Student: The target is transcription and mRNA export factor ENY2.

Its sequence is: MSKDYQLRAAINQKLIEMGERERLKELLRAKLVECGWKDQLKAHCKDVIREKGLDHVTVEDLVTEVTPKGRALVPDSVKKELLQRIRAFLVQHAAM

The starting antibody Fv is: VH: QVQLQESGPGLVKPSQTLSLTCSFSGFSISDDITRFGWIRQPSGKGLEWLAYIYWNDSKAYNPSLKSRLTISKDTSKNQVSLKITSVTAADTAVYFCARVDSNGRLYWGQGTLVTVSS VL: DIQMTQSTSSLSASVGDRVTITCRASQRINKELAWYQQKPGKAVKLLIYYASRLQSGVPSRFSGSGSGTDYTLTISSLQQEDFATYFCQQYDDLPVTFGQGTKLEIK

In silico complex, binder last:
């Protein structure tokens, strides 16, 4: 949808310009460390390598398997907190 | 204030199952995204990590002991438990529960001694 | 598995001495290393995390340093209460592993 794409691009650009995107990235990074995200994702990568065999696994195979797992390994409370910060940012800047 | 307290049987006979419980106060483990774990120290020996349990109930075990270990959470009792099957004298140790914070730091309980003896 | 080696199992020193304890990892770790103090009958106490960050409430005479595979704990002026066993812990990768400990004894 063209209007949705334009709206998302404008929101992303505003987040970058105001430094909010970097603040959101740091919040996410701290929360991922807290919940052990790296440990669990590494375990998944090892499982993928074991199933396909080291001689047969490719970087594309790992990316394909890892991406959806990485998203699923983010706690819902972390996603909710990020969304709340984005909503607050947009409310603050809608009056502009 | 967050506190961790281990509880265990003190004495266990060889071939039996060792059951340990860690009780938490000052917060609810159901709301916590950190991970919880168990570490042991045999007398006069080094420390050995046993297991972690994560927010999503995923588990990680020390590979050398994995077939004998079970870690679990009971959110209604605000407890984390560890079971070790088929114990021998080599399982005699002080057992610590731990919570891992946002910087990867371990916060330890006081420890509980478990002796495996006939 | 990442093996953590503390080459010295026991060290004798006097009050006021500068003491250095070393810890070596079998492969590079990402400064995800902690130092702990253990005394008989006492809770294990965190001293240093992320190789060099001092835990709140720990005296400033304790410091940590290192990168890659080689890490050190330094006590700049040893006090009577510092006689204990010290061990390192890596938390870069599972399984979590510990050094065997260095017992610091009064001379």
């Amino acid at each position: 949808m063209s209007k949705d794409y334009q709206l998302r691009a404008a929101i992303n650009q505003k987040l970058i310009e105001m430094g909010e995107r970097e603040r959101l990235k740091e919040l996410l990074r701290a929360k991922l460390v807290e919940c052990g995200w790296k440990d669990q994702l590494k375990a998944h990568c090892k499982d993928v390598i074991r199933e396909k065999g080291l001689d047969h696994v490719t970087v594309e195979d790992l990316v394909t398997e890892v991406t959806p797992k990485g998203r699923a390994l983010v706690p819902d409370s972390v996603k909710k907190e990020l969304l709340q910060r984005i909503r607050a940012f947009l409310v603050q800047h809608a009056a502009m | 204030q967050v506190q961790l307290q281990e509880s265990g049987p003190g004495l266990v006979k060889p071939s039996q199952t060792l059951s340990l419980t860690c009780s938490f106060s000052g917060f609810s483990i159901s709301d916590d995204i950190t991970r919880f774990g168990w570490i042991r120290q045999p007398s006069g020996k080094g420390l050995e990590w046993l297991a972690y349990i994560y927010w999503n109930d995923s588990k990680a075990y020390n590979p050398s002991l994995k077939s004998r270990l079970t870690i679990s959470k009971d959110t209604s009792k605000n407890q984390v438990s560890l079971k070790i099957t088929s114990v021998t004298a080599a399982d005699t140790a002080v057992y610590f529960c731990a919570r891992v914070d946002s910087n990867g730091r371990l916060y330890w309980g006081q420890g509980t001694l478990v002796t495996v003896s006939s | 598995d990442i093996q953590m080696t503390q080459s010295t199992s026991s060290l004798s020193a006097s009050v006021g001495d500068r003491v250095t304890i070393t810890c070596r990892a079998s492969q590079r770790i990402n400064k995800e290393l902690a130092w702990y103090q253990q005394k008989p009958g006492k809770a294990v106490k965190l001293l240093i995390y992320y190789a060099s960050r001092l835990q709140s409430g720990v005296p400033s005479r304790f410091s940590g340093s290192g990168s890659g595979t080689d890490y050190t704990l330094t006590i700049s002026s040893l006090q009577q209460e510092d006689f204990a066993t010290y061990f390192c812990q890596q938390y870069d990768d599972l399984p979590v592993t510990f050094g065997q400990g260095t017992k610091l004894e009064i001379k």

Tutor: Every structure and every change in binding we discuss is a computed prediction, with no measurement behind it.

Student: Numbering each chain sequentially, what does heavy Y54V in CDR-H2 do?

Tutor: It underperforms the starting design in silico. Heavy Y54 lies against target G36, D39 and Q40 and hydrogen bonds to D39. The mutant has no reliable pose, but valine is short and has no hydroxyl, so it probably replaces neither the ring's packing nor the bond.

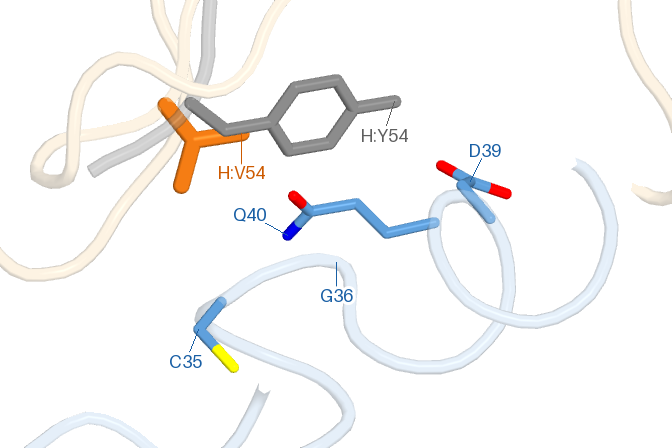
Heavy Y54V is laid onto the earlier design's pose near target C35, G36, D39 and Q40, with the old side chain gray, the new one orange and target residues blue. In every panel, a dashed line is a polar contact in that particular model; some don't hold up in repeat predictions, and the text doesn't count them.

Student: What about light D92L, in CDR-L3?

Tutor: That is predicted to be harmless, though no gain, so aspartate stays. Light D92 makes backbone hydrogen bonds with target K38 and K42 and a salt bridge to K38. Leucine cannot form that bridge, which suggests the charge is dispensable, although this mutant's placement is too uncertain to show what happens instead.

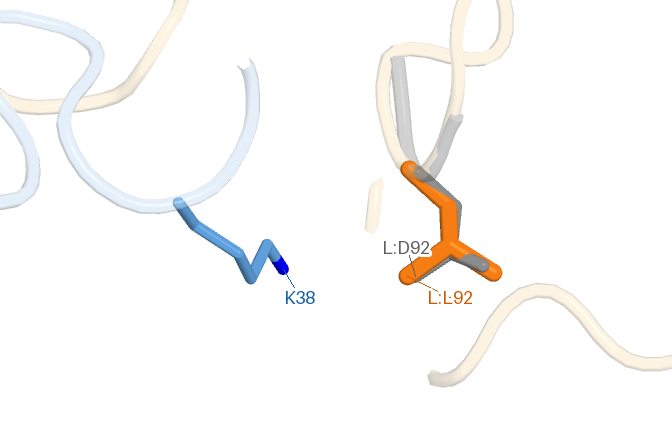
Light D92L is shown beside target K38.

Student: And heavy S58D, in CDR-H2?

Tutor: It scores level with the start and is not kept. Serine hydrogen bonds to target Q40, and so does aspartate. A glutamine amide can partner either one, and the added charge appears to bring nothing.

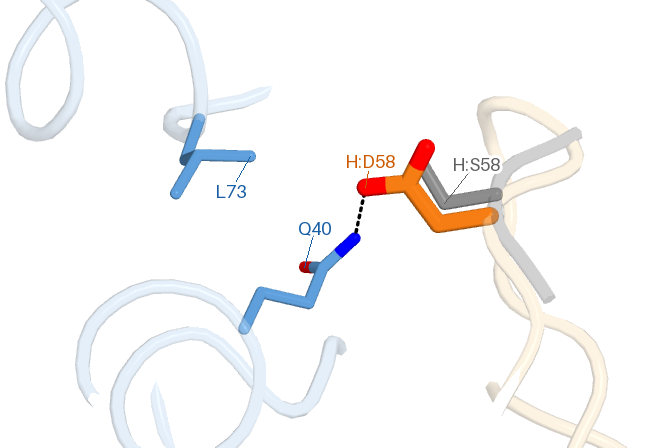
Heavy S58D is shown with target Q40 and L73.

Student: How does heavy Y54T fare together with light D93S in CDR-L3?

Tutor: The pair is expected to reduce affinity. It removes the tyrosine covering target G36, D39 and Q40, along with the salt bridge from light D93 to target K42. The new contacts cannot be modelled reliably and either mutation could be responsible, though threonine, like valine, is a small substitute for an aromatic ring.

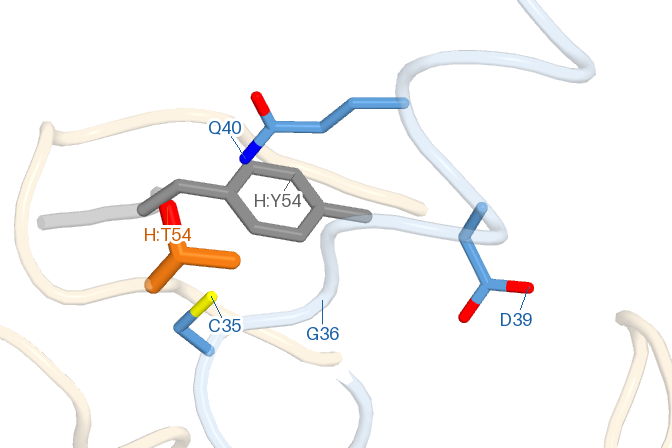
Heavy Y54T is shown near target C35, G36, D39 and Q40.

Student: Suppose light D93S comes with heavy S102D, in CDR-H3.

Tutor: This mutant scores below the start. Heavy S102 originally rests against target E34, and light D93 again gives up the charge that pairs with target K42. No dependable structure emerges. Light D93S is common to both of these double mutants, which makes it a suspect, but neither isolates it.

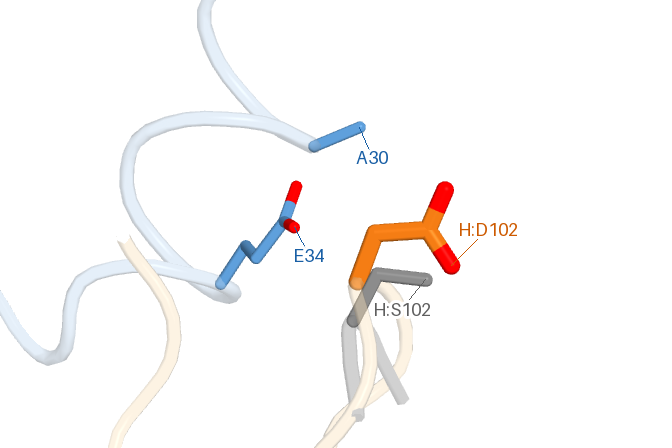
Heavy S102D is shown beside target A30 and E34.

Student: What happens with heavy T34S, in CDR-H1?

Tutor: It outperforms the start in silico and becomes the best design so far. Threonine simply packs against target E34, whereas serine hydrogen bonds to it. Both carry a hydroxyl, so dropping the methyl group may let that hydroxyl turn toward the glutamate.

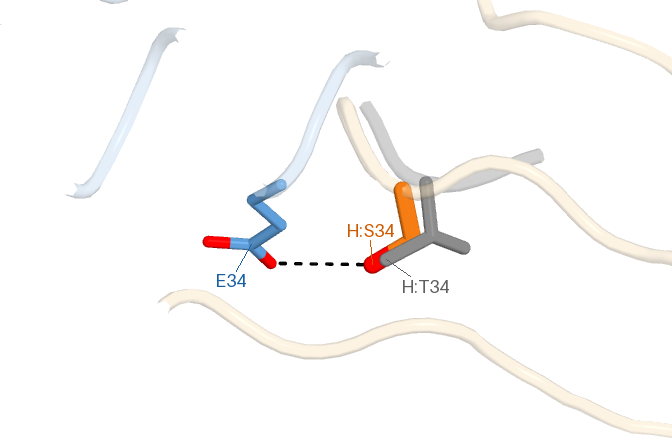
Heavy T34S is shown with target E34.

Student: On that background, what do heavy S102N and light D92A do?

Tutor: They are predicted to be neutral and are not carried forward. At heavy 102, asparagine sits against target A30 and E34, just as serine now does. Alanine at light 92 loses the salt bridge and backbone hydrogen bonds and only grazes target K38 and K42. As with leucine there, the aspartate seems to matter less than its contacts suggest.

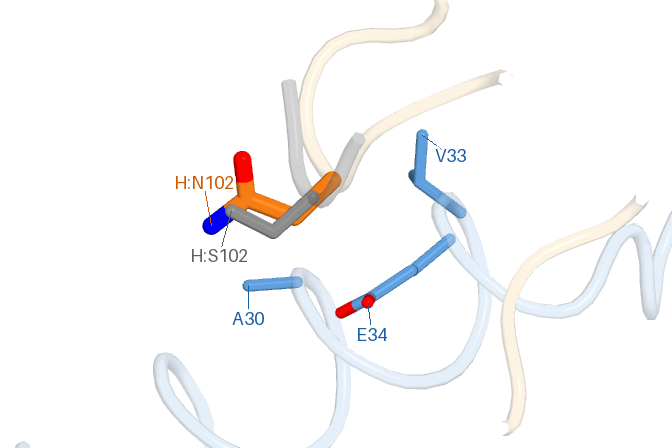
Heavy S102N is shown near target A30, V33 and E34.

Student: What is the prediction for heavy R35V, in CDR-H1?

Tutor: It is expected to hurt badly. In the best design so far, heavy R35 hydrogen bonds to the backbone of target V33, shares a backbone-to-backbone bond with E34, lies over G36 and forms a salt bridge with D39. The mutant cannot be placed with confidence, but valine is presumably too small to cover this stretch.

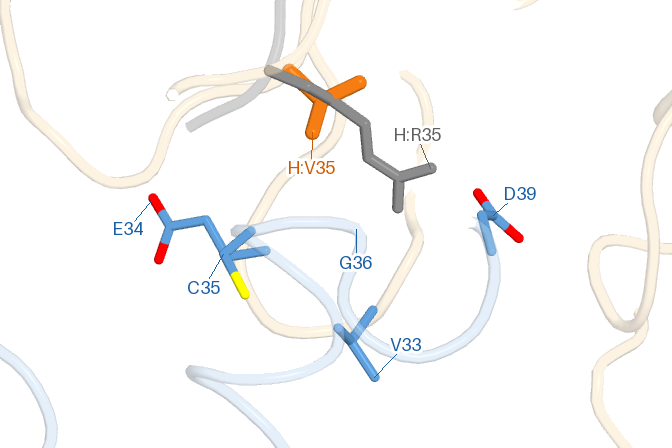
Heavy R35V is shown with target V33, E34, C35, G36 and D39.

Student: And heavy R35Y at the same position?

Tutor: It scores about the same as the best design so far, which therefore stands. Tyrosine trades arginine's polar contacts for packing against target E34, C35 and G36, and a salt bridge from heavy R99 to target E34 also disappears. Glycine leaves the target backbone exposed, and a broad ring lying there may make up for the lost bonds.

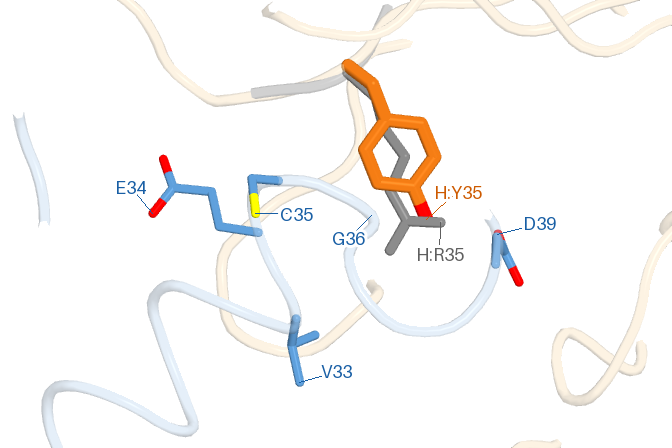
Heavy R35Y is shown with target V33, E34, C35, G36 and D39.

Student: How about heavy I33Y in CDR-H1 with heavy N103H in CDR-H3?

Tutor: Together they are predicted to be very harmful. Heavy I33 nestles among target K31, E34, C35 and P75, while heavy N103 only brushes R29 and V33. A tyrosine may be too bulky for the isoleucine's niche, but with two mutations and no trustworthy pose, that remains a guess.

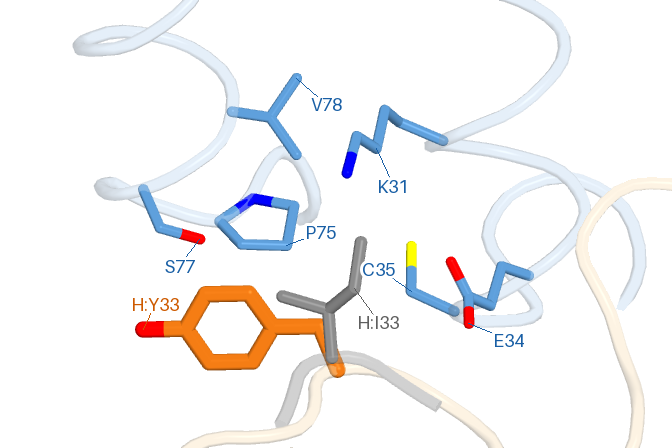
Heavy I33Y is shown among target K31, E34, C35, P75, S77 and V78.

Student: What does heavy S102D do alongside light V96R, in CDR-L3?

Tutor: This combination is expected to enhance affinity, and both mutations join heavy T34S in the best design so far. Light V96 has no consistent contact with the target, but the longer, positive arginine reaches D39 and forms a salt bridge. Heavy D102 keeps serine's packing against target A30 and E34, while heavy S34 shifts from hydrogen bonding with E34 to packing against it. The new bridge is a plausible source of the gain, though the arginine is not tested alone.

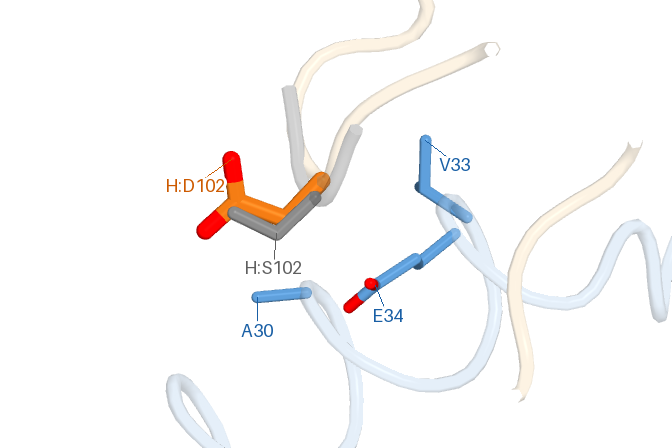
Heavy S102D is shown near target A30, V33 and E34.

Student: And heavy I33M with heavy D101F, in CDR-H3?

Tutor: That mutant underperforms the best design so far in silico. Methionine keeps the isoleucine's contacts and adds target V78. Heavy D101 has glancing contact with target V33 and E34, and phenylalanine makes no lasting contact at all. Elsewhere, heavy D32 is no longer close to the like charge of target E34 and gains hydrogen bonds to D76 and S77, while heavy S34 loses its packing against target E34 and heavy D102 loses target A30. These mixed changes do not clearly explain the result.

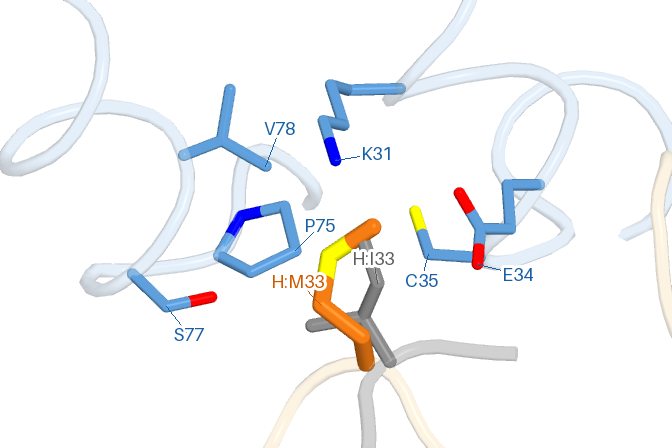
Heavy I33M is shown among target K31, E34, C35, P75, S77 and V78.

Student: What if the light chain takes two tyrosines, D93Y and R96Y?

Tutor: The result scores far below the best design so far. Light D93 forms salt bridges with target K42 and K46 at this stage, and light R96 with target D39. Where the tyrosines would sit is uncertain, but neutral rings cannot keep these charge pairs, which probably contributes to the drop. Their separate shares are unknown.

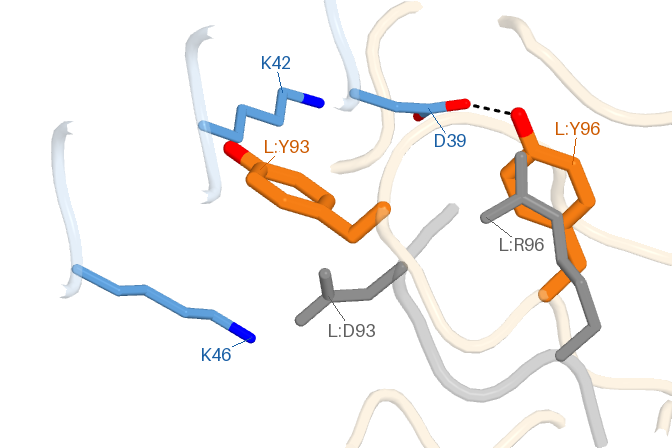
Light D93Y and R96Y are shown with target D39, K42 and K46.

Student: What comes of heavy N103L with light L94I, in CDR-L3?

Tutor: The pair is predicted to be helpful, and both are kept. Heavy N103 skims target R29 and V33, and leucine skims only V33. Light I94 rests against target D39 as the leucine before it does. Meanwhile heavy D102 comes near the like charge of target E34, and light D92 loses its backbone hydrogen bond to K38. The contacts offer no clear reason for the gain.

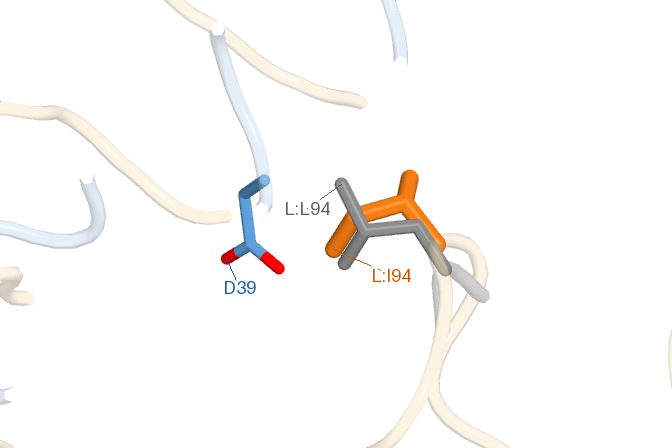
Light L94I is shown beside target D39.

Student: How does heavy R35Y do when paired with heavy V100S, in CDR-H3?

Tutor: This mutant scores above the best design so far and takes its place. Tyrosine again lies across target E34, C35 and G36, giving up arginine's bonds to V33 and D39. Heavy V100 hardly reaches target E34, but serine hydrogen bonds to its backbone. Heavy S34 regains its hydrogen bond to target E34 and light D92 its backbone bond to K38, while heavy R99 loses its bridge to E34. Since heavy R35Y alone is neutral on an earlier background, the gain may come from the serine, or from light R96 now being there to pair with target D39.

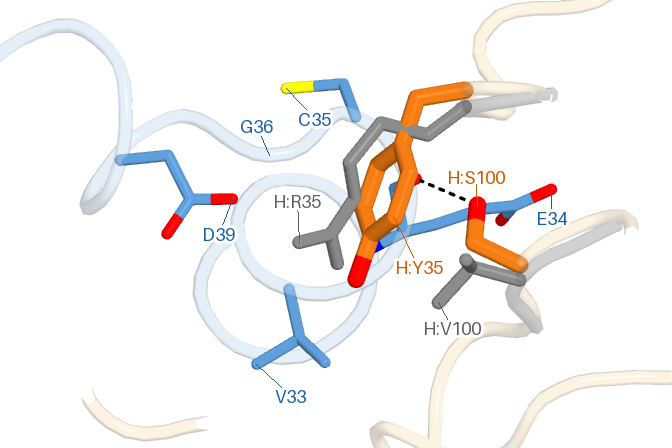
Heavy R35Y and V100S are shown with target V33, E34, C35, G36 and D39.

Student: From there, what does heavy Y35K do?

Tutor: It is expected to reduce affinity sharply, so tyrosine stays. The ring over target E34, C35 and G36 is gone, and the lysine mutant has no convincing pose. Positive charge alone seems insufficient here. Arginine and tyrosine both end in a broad, flat group that valine and lysine lack, so shape may be what counts.

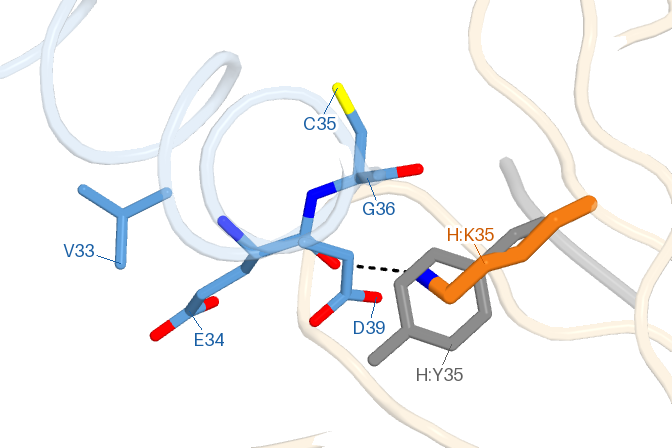
Heavy Y35K is shown with target V33, E34, C35, G36 and D39.

Student: Which design is best overall?

Tutor: The one carrying heavy T34S, R35Y, V100S, S102D and N103L with light L94I and V96R. It far outperforms the start in silico, and its interface is predicted with moderate confidence.

Its sequence is: VH: QVQLQESGPGLVKPSQTLSLTCSFSGFSISDDISYFGWIRQPSGKGLEWLAYIYWNDSKAYNPSLKSRLTISKDTSKNQVSLKITSVTAADTAVYFCARSDDLGRLYWGQGTLVTVSS VL: DIQMTQSTSSLSASVGDRVTITCRASQRINKELAWYQQKPGKAVKLLIYYASRLQSGVPSRFSGSGSGTDYTLTISSLQQEDFATYFCQQYDDIPRTFGQGTKLEIK

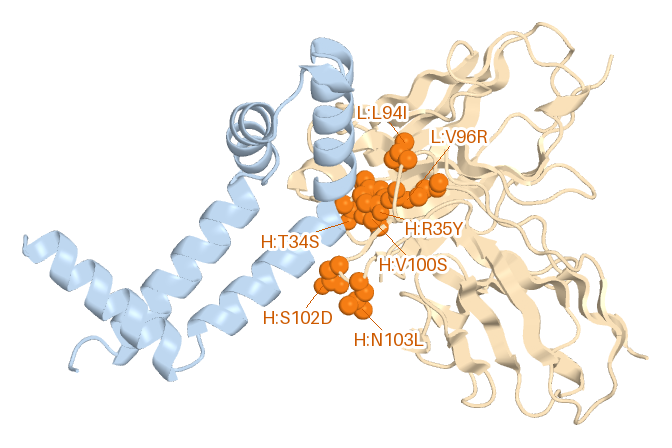
The whole final complex is shown with the target pale blue, the binder pale orange and the side chains that differ from the start as orange spheres.

Student: So what does this target want from a binder?

Tutor: The predictions favor hydrophobic and aromatic cover around target C35, G36 and P75. Heavy I33, Y35 and Y54 supply it, as does heavy W55, which lies against target C35 and L73 to P75 but is untested by mutation. They also favor small hydroxyl side chains at heavy 34 and 100 to hydrogen bond with target E34, with the clearer evidence at 34. Polar residues at heavy 56 and 58 meet target Q40.

On the light chain, the favored pattern is complementary charge: R96 against target D39, with I94 packing alongside, and acidic E32, D92 and D93 facing target K38, K42 and K46. Light 92 appears to tolerate uncharged residues, and heavy 58 accepts aspartate.

The predictions disfavor small residues at heavy 54, and valine or lysine at heavy 35. Replacing heavy I33 with tyrosine or methionine, or removing the charges at light 93 and 96, also looks risky, though that evidence comes only from double mutants.